# Nanobody recognition of a bacterial PH domain-containing protein

The target is a bacterial PH domain-containing protein, or possibly one domain of it.

Target sequence: MAESNDNDNDNLERWVQTFNKGHGYAGVFNSDTKDDMRIVERSTIEEWRVSIEMEFGIVSDTPQPNPDDPPDFFVSIGGQQLNVELVQMVEQEYKQRAANDETPFSGQLFQDMQWSRERFVSKLNELIANKGKKYEKAGVRIDVLLIHTAEPWLTSTEAQAWLEVEEIMPHPSIRSASLLFDYEPGRGVDHWPVLTVCGELIQKS

Starting nanobody, numbered sequentially along the chain: QVQLVESGGGLVQVGGSLRLSCVVSGSISSIYFMGWYRQAPGKRREMVADITLFGRKLYAGSVKGRFTISRDNAKKTSYLQMNNVKPEDTGVYYCRLEGAKYYWGQGTQVTVSS

Predicted starting complex, target first:
Amino acid sequence: MAESNDNDNDNLERWVQTFNKGHGYAGVFNSDTKDDMRIVERSTIEEWRVSIEMEFGIVSDTPQPNPDDPPDFFVSIGGQQLNVELVQMVEQEYKQRAANDETPFSGQLFQDMQWSRERFVSKLNELIANKGKKYEKAGVRIDVLLIHTAEPWLTSTEAQAWLEVEEIMPHPSIRSASLLFDYEPGRGVDHWPVLTVCGELIQKS
Amino acid sequence: QVQLVESGGGLVQVGGSLRLSCVVSGSISSIYFMGWYRQAPGKRREMVADITLFGRKLYAGSVKGRFTISRDNAKKTSYLQMNNVKPEDTGVYYCRLEGAKYYWGQGTQVTVSS
Repeated sequence: MAESNDNDNDNLERWVQTFNKGHGYAGVFNSDTKDDMRIVERSTIEEWRVSIEMEFGIVSDTPQPNPDDPPDFFVSIGGQQLNVELVQMVEQEYKQRAANDETPFSGQLFQDMQWSRERFVSKLNELIANKGKKYEKAGVRIDVLLIHTAEPWLTSTEAQAWLEVEEIMPHPSIRSASLLFDYEPGRGVDHWPVLTVCGELIQKS
Repeated sequence: QVQLVESGGGLVQVGGSLRLSCVVSGSISSIYFMGWYRQAPGKRREMVADITLFGRKLYAGSVKGRFTISRDNAKKTSYLQMNNVKPEDTGVYYCRLEGAKYYWGQGTQVTVSS
């Protein structure tokens, strides 16, 4: 259909724009200024909002940035205001090397960037535990920990399969966690893949 | 110095179409949020359409399905295609760019007549 051809071109353009904003590995996360990072985070949460609507039927209002973070944003769903915090899932060593224009890494990159189920689970548990401790100390409850990954060789299909058989450890300061990927070409849809890591986005009253 | 210059405003009949353009001049980071806002007399300025860093297009409910935002990065130009316009679309339309700070154009008048 002409509509699907237009969507494919738009999806490719958005993917190219995202890739061109970085220097390869984790480039979108390597912003030089707080103002640039704020715009990256706003753009990321808007992609998340589209994805949860398309995948889960959950509609939200425009995110309200919080200058006194945490949380990064307030998002309203069903008349309830949710505290949303964004975090990257990256290897800090590789992120730092990319920020120094050391990408692509010679000889070692592809082997070092392969993901296993054990590494995936360990990374998610580490992120949730570390962020949970931070929020507990700050006296802040987070309703959604939005974990954004641009890791090479980690696909939404692999991650979904692993989350179906693994239980990710929750933290009392974090009610739910979502894993958002970058745009994946070839899925036939324009929204970024999103997976539920733990908890539920909608709290039943 | 960054400047935003709107063009394409004017008189349009109900049900008609109009295309607004916004040209960005000056040196600016490639990381920005771009959009269109409008203001009717005696009302607050409201968002009409935004386009994110990643190219995601966002619309106010009142214009969704009728208006289309787009961007030409090579020309540093944003467009707002207004189709099937209604009397409530009358107002001054402003281009906005959000980067290190907010940048606004001078506005272009759109008047929808019966």

All structures and changes in binding described here come from prediction, not from measurement.

## CDR2 and its CDR1 neighbours

The first candidate, Y32L+T52G+R56K, ranks far lower than the starting nanobody, which serves as the reference. In the reference, binder Y32 only grazes target I39, while T52 rests against target S43 and E46. Binder R56 lies against target E47 and V50, forms salt bridges with E47 and D190, and hydrogen-bonds to the D190 backbone. The mutations may undermine these contacts, but the candidate cannot be placed reliably on the target, and their effects cannot be separated.

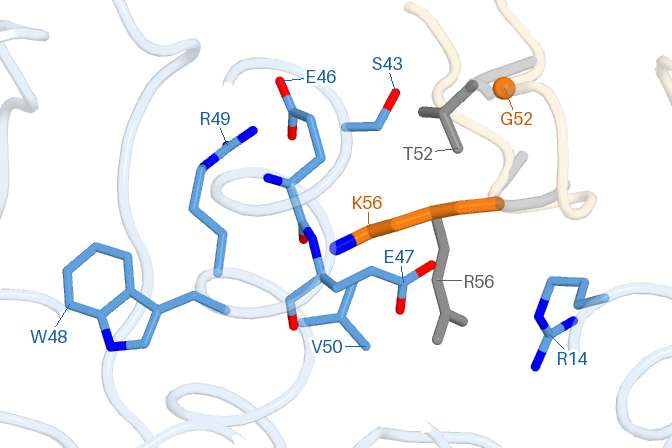
R56K and T52G overlaid on the reference pose near target R14, S43, E46, E47 and V50, with old side chains in gray, new ones in orange and target residues in blue. Each close-up shows one of several predicted models, with close polar atoms joined by dashes; the text counts only contacts that most of the models share.

I31Y+L53T+F54Y gives a predicted loss. All three original residues make hydrophobic contacts: I31 at target D36 and I39, L53 at target K21 and V40, and F54 among target T18, V28, S43, T44 and W192. Each replacement adds a hydroxyl, which is costly to bury without a partner. That is one possible explanation, although no dependable pose emerges to test it.

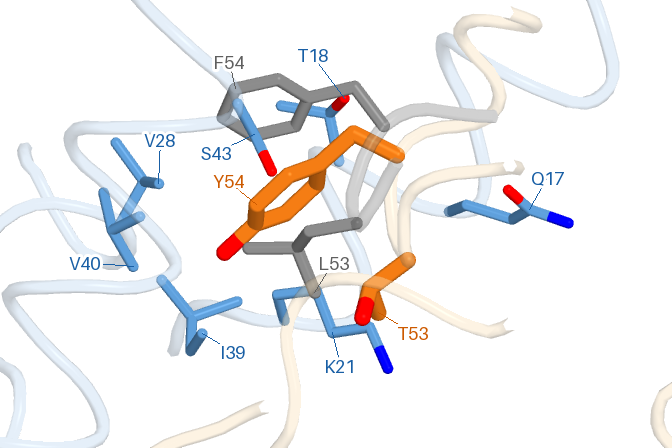
F54Y and L53T overlaid on the reference pose near target T18, K21, V28, V40 and S43.

A large predicted loss follows F33Q+T52Q+F54I. The mutations remove the F33 ring from target I39 and R42, remove the F54 ring from its pocket, and lengthen the side chain facing target S43 and E46. With the binding mode unresolved, no single change can be blamed.

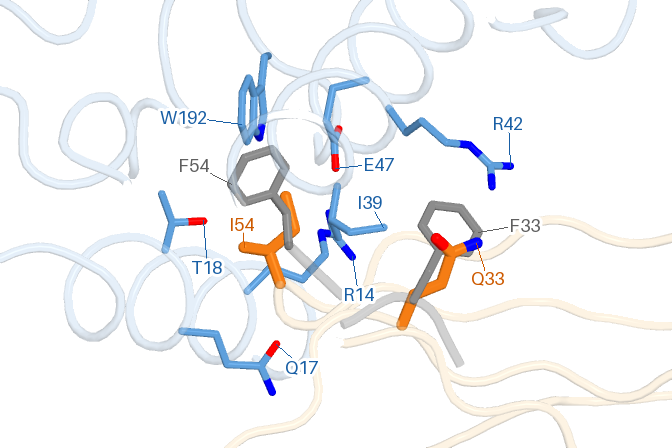
F54I and F33Q overlaid on the reference pose near target T18, I39, R42, E47 and W192.

## CDR3 and the aromatic contacts

G99N alone ranks far lower than the reference. Binder G99 makes only glancing contact with target D35 and I39, and the mutant has no well-defined pose. The old contacts do not explain so large an effect.

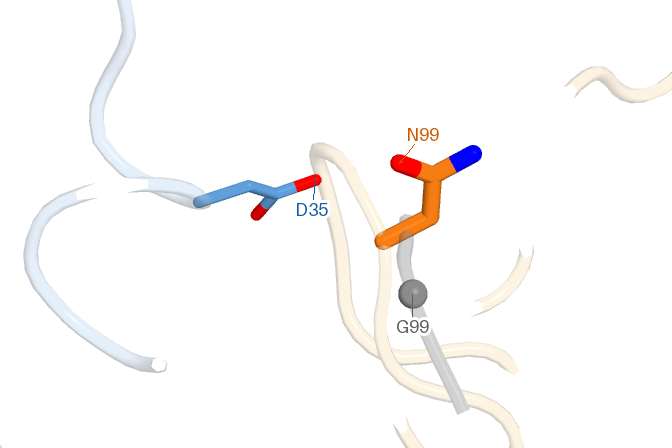
G99N beside target D35.

With F33L, the predicted loss is again large. Leucine keeps the hydrophobic character of binder F33, yet the complex becomes uncertain. Covering target I39 and the long side chain of R42 therefore seems to take more than hydrophobicity, perhaps the broad, flat face of a ring.

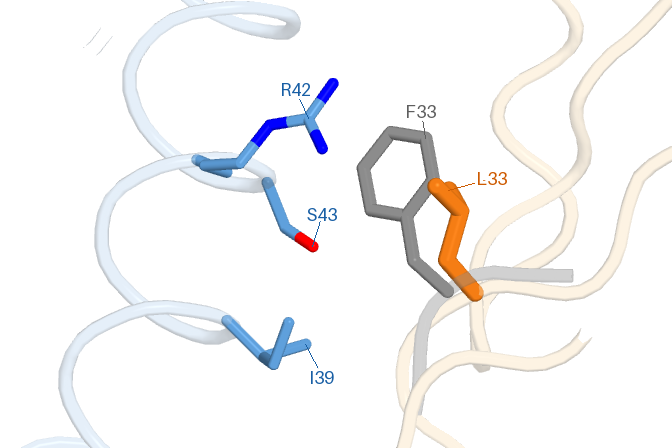
F33L overlaid on the reference pose near target I39, R42 and S43.

F54K also falls far below the reference. It swaps the ring held among target T18, V28 and W192 for a flexible, charged chain, and no convincing pose remains. Since the tyrosine and isoleucine candidates also lose, albeit with other mutations present, this pocket may select for both the shape and the nonpolar character of phenylalanine.

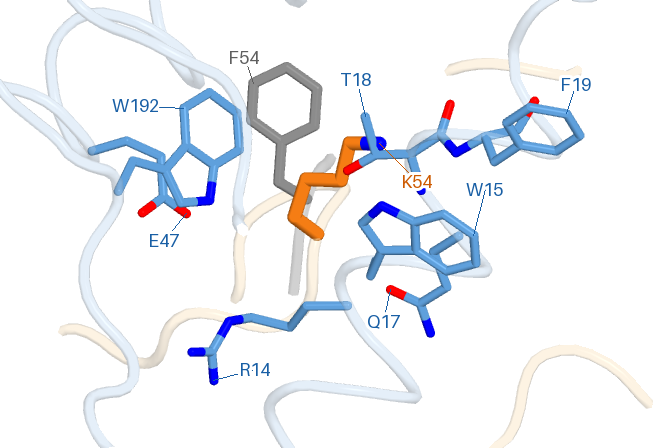
F54K overlaid on the reference pose near target R14, T18, E47 and W192.

The charge reversal E98R produces a large predicted loss. Binder E98 lies against target I39 and forms a salt bridge with target R42. Arginine would turn that attraction into repulsion, at a site where binder R96 is already close to R42. This is a likely cause, though the mutant's placement is too uncertain to confirm it.

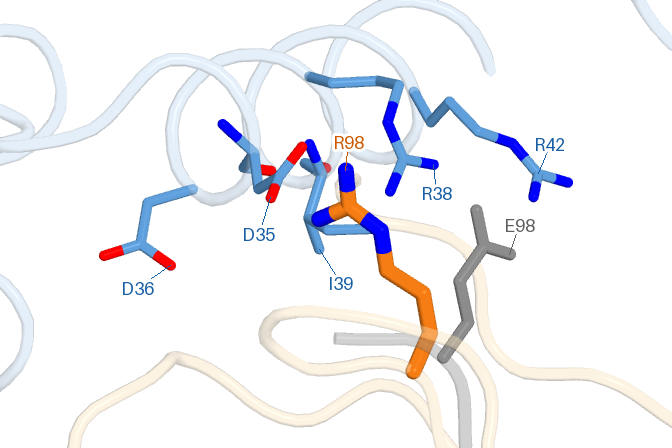
E98R overlaid on the reference pose near target D35, R38, I39 and R42.

F54M+R56Y+K57R ranks far lower. Binder K57 has no persistent target contact, but the other two mutations take the ring out of the pocket at target W192 and remove the charge that pairs with target E47 and D190. Either could matter, and there is no trustworthy model of the complex to distinguish them.

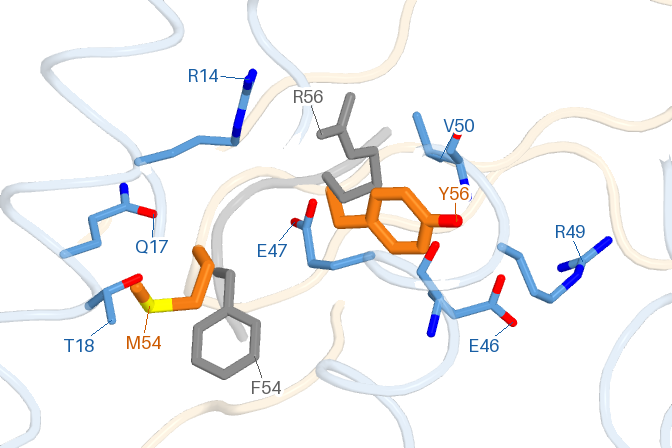
R56Y and F54M overlaid on the reference pose near target R14, T18, E47 and V50.

For A100D, the prediction is a large loss. Binder A100 just brushes target D35, so aspartate could bring two negative charges together. This remains an inference, as the candidate finds no reliable pose. The starting nanobody is still the reference.

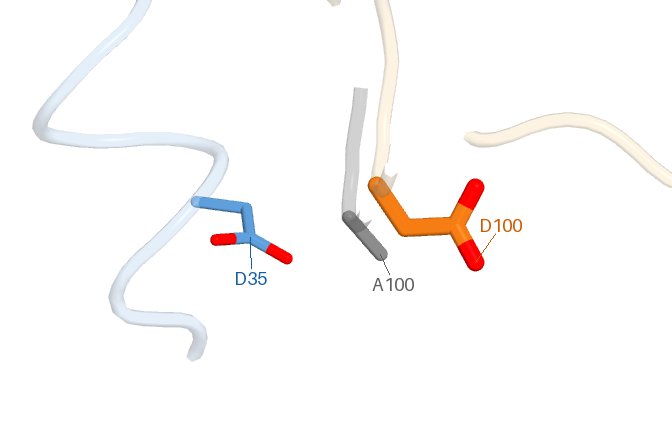
A100D beside target D35.

## The helical surface around target D36 and I39

I31L+L53I+G99Y ranks far higher and becomes the reference, with all three mutations carried forward. Binder L31 keeps the contacts with target D36 and I39. I53 gives up leucine's contact with target K21 and sits against I39, V40 and S43, retaining the backbone hydrogen bond to S43. Where glycine offered almost nothing, Y99 covers target D35, D36 and I39 and hydrogen-bonds to D36. The pose shifts, bringing binder F33 onto target E46 and binder F54 onto target E47. The added contact surface plausibly explains the gain, but this candidate cannot apportion it among the mutations.

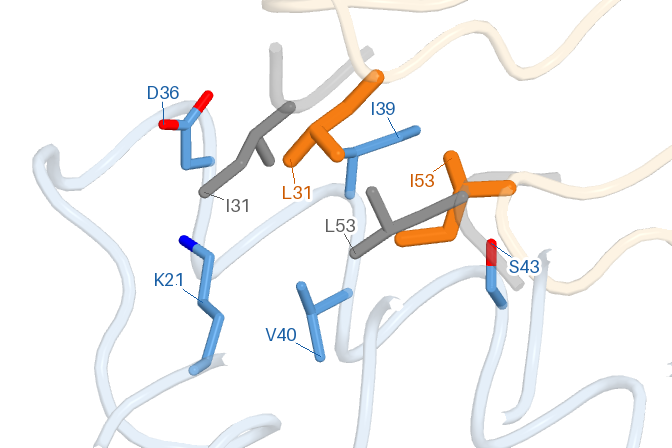
L53I and I31L near target K21, D36, I39, V40 and S43.

Y99L ranks lower than this new reference. Leucine only skims target D35 and I39 and cannot make the hydrogen bond to D36. Binder E98 also loses its contact with target I39, while F33 gains one with target S43. This comparison isolates a contribution from tyrosine. Together with the earlier asparagine result, it suggests that the site rewards a large ring with a polar tip, a combination that neither smaller residue supplies.

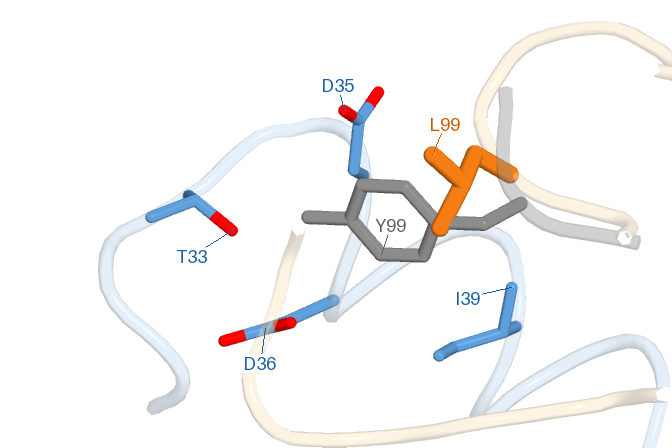
Y99L near target T33, D35, D36 and I39.

F33R brings a large predicted loss. The nanobody adopts a different pose, in which R33 forms a salt bridge with target E53, near the like-charged R49, in place of the ring's contacts with target I39, R42 and E46. The new ion pair evidently does not make up for leaving the original arrangement. As with leucine, the loss is consistent with a need for the aromatic ring.

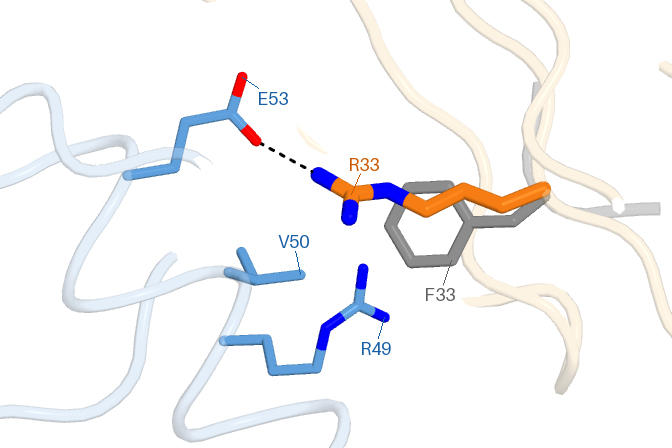
F33R near target R49, V50 and E53, with the old binder overlaid on the new pose.

The combination F33E+I53K+G55D ranks far lower. It puts charges at two hydrophobic contacts, binder F33 on target I39 and binder I53 on target I39 and V40, and adds another at G55, which has no lasting contact. The cost of burying charge may contribute, but the pose is indeterminate and the mutations are confounded.

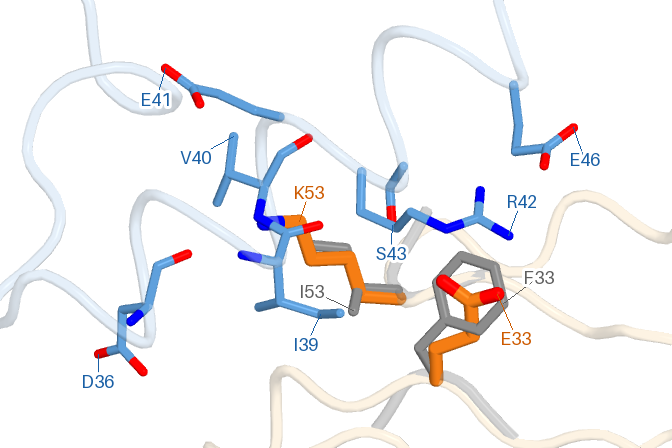
I53K and F33E overlaid on the reference pose near target I39, V40, R42, S43 and E46.

L31K yields a predicted gain and is retained in the reference. Leucine lay against target D36 and I39, whereas lysine lies against D36 and V40 and forms a salt bridge with D36, despite the nearby positive charge of target K21. Lysine seems suited to this spot because its hydrocarbon stem can pack while its tip reaches the acid. The pose also shifts: binder F33 meets target S43, and F54 reaches target F29. Binder T52 trades packing on S43 for a hydrogen bond to it, while the I53 backbone loses its own bond to S43. The gain may thus reflect more than the salt bridge.

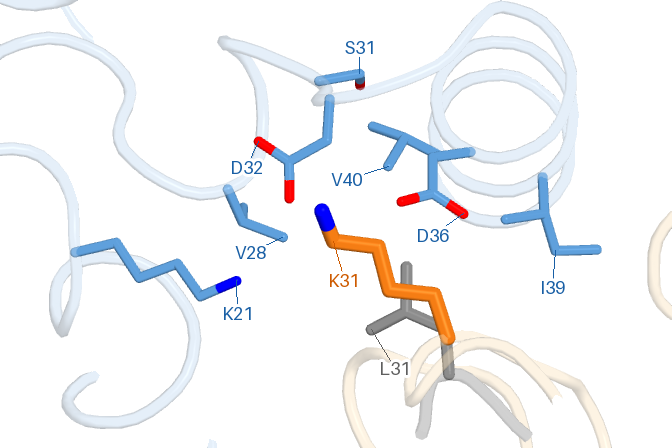
L31K near target K21, D36, I39 and V40.

## CDR2 from T52 to K57

T52L ranks far lower than the reference carrying K31. Leucine contacts target S43 and E46 but lacks the hydroxyl that bonded to S43. Binder F54 loses contact with target T44 and E47, and E98 with target I39; a new hydrogen bond from Y99 to target T33 does not compensate. The larger side chain probably disturbs the seating of its neighbours. The earlier glycine and glutamine candidates, though not isolated tests, also fit a preference for threonine's size and hydroxyl.

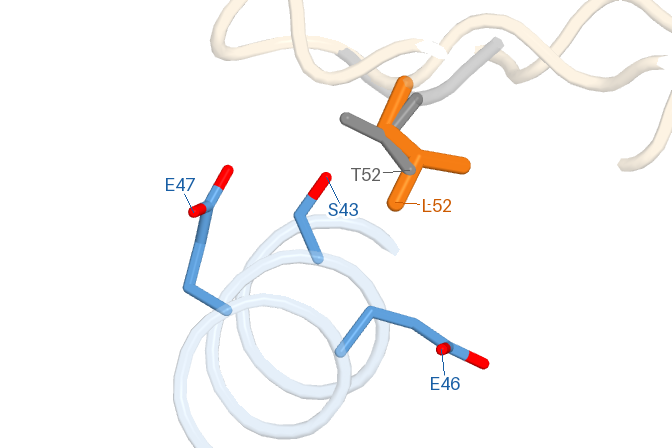
T52L near target S43, E46 and E47.

Tested on its own, R56K causes a large predicted loss and leaves no credible pose. Charge is conserved, so the difference probably lies in geometry. Arginine's longer reach and planar guanidinium group can engage target E47 and both the side chain and backbone of D190, which lysine's single amino group may be unable to do. This mutation could by itself account for the first candidate's loss.

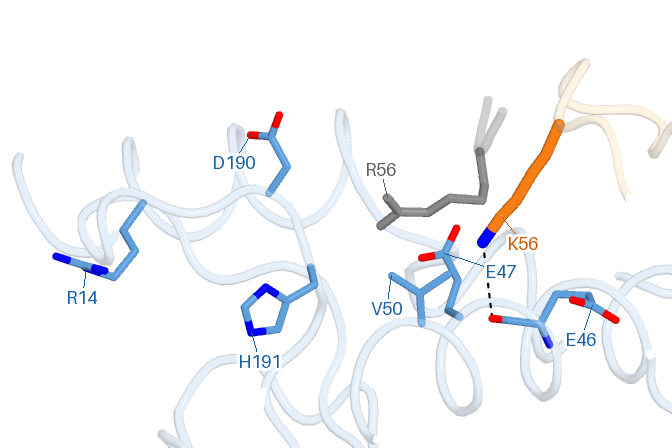
R56K near target R14, E47, V50 and D190.

K57G ranks about level with the reference and is not adopted. It removes only a marginal contact with target D10. Elsewhere, binder K31 loses its salt bridge to target D36 and takes over the contact with target I39 from I53, and the hydrogen bond to target S43 passes from T52 back to the I53 backbone. These exchanges suggest that the interface has near-equivalent arrangements, and caution against giving the K31 salt bridge too much weight.

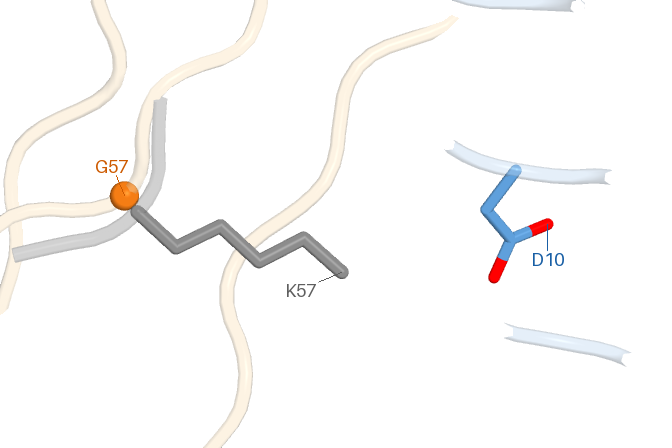
K57G beside target D10.

G55D leaves the ranking essentially unchanged, so the reference stands. Like glycine, the aspartate makes only slight contact with target R14, and the opposite charges form no salt bridge. Its tolerance here points to F33E, I53K or both as the likelier source of the earlier triple mutant's loss.

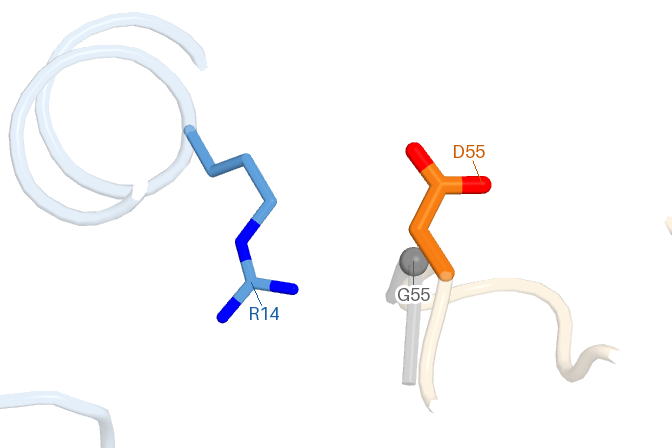
G55D beside target R14.

## The interface as a whole

The best design is I31K+L53I+G99Y relative to the starting nanobody. It ranks far higher than the start, and its interface is predicted with confidence.

Final sequence: QVQLVESGGGLVQVGGSLRLSCVVSGSISSKYFMGWYRQAPGKRREMVADITIFGRKLYAGSVKGRFTISRDNAKKTSYLQMNNVKPEDTGVYYCRLEYAKYYWGQGTQVTVSS

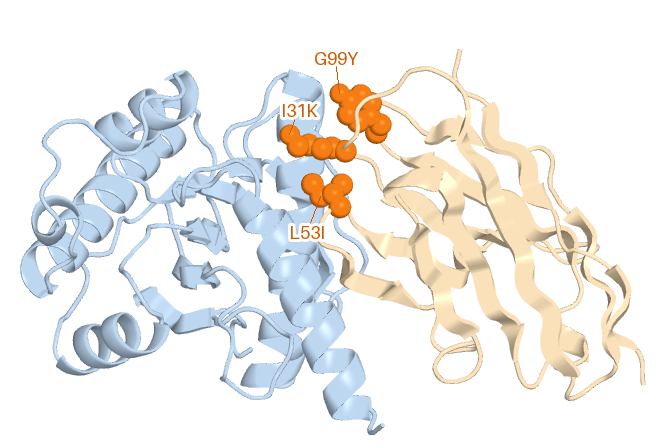
The final complex, with the target in pale blue, the binder in pale orange and the side chains that differ from the start as orange spheres.

The predictions favor a binder that covers the target's helical surface from D35 to V50 with closely fitting side chains. In CDR2, they favor phenylalanine at 54 for the pocket lined by target V28, F29, T44 and W192, and arginine at 56 for target E47 and D190. The compact threonine at 52 suits target S43, and a branched hydrophobic residue at 53 suits target I39 and V40, although isoleucine's advantage is never tested alone.

Around target I39, the preferred binder residues are phenylalanine at 33, glutamate at 98 to pair with target R42, and tyrosine at 99 to cover D35 and hydrogen-bond to D36. Target D36 also accepts a hydrogen bond from binder S29 and is complemented by lysine at 31. Binder positions 55 and 57 are peripheral and tolerate the single mutations tried there.

The predictions disfavor removing the rings at 33, 54 or 99, enlarging residue 52, and placing like charges at 98 opposite target R42 or at 100 opposite target D35. Even substitutions that preserve hydrophobicity or charge, such as F33L and R56K, bring large predicted losses, so a binder for this surface appears to need the matching shape as well as the matching chemistry.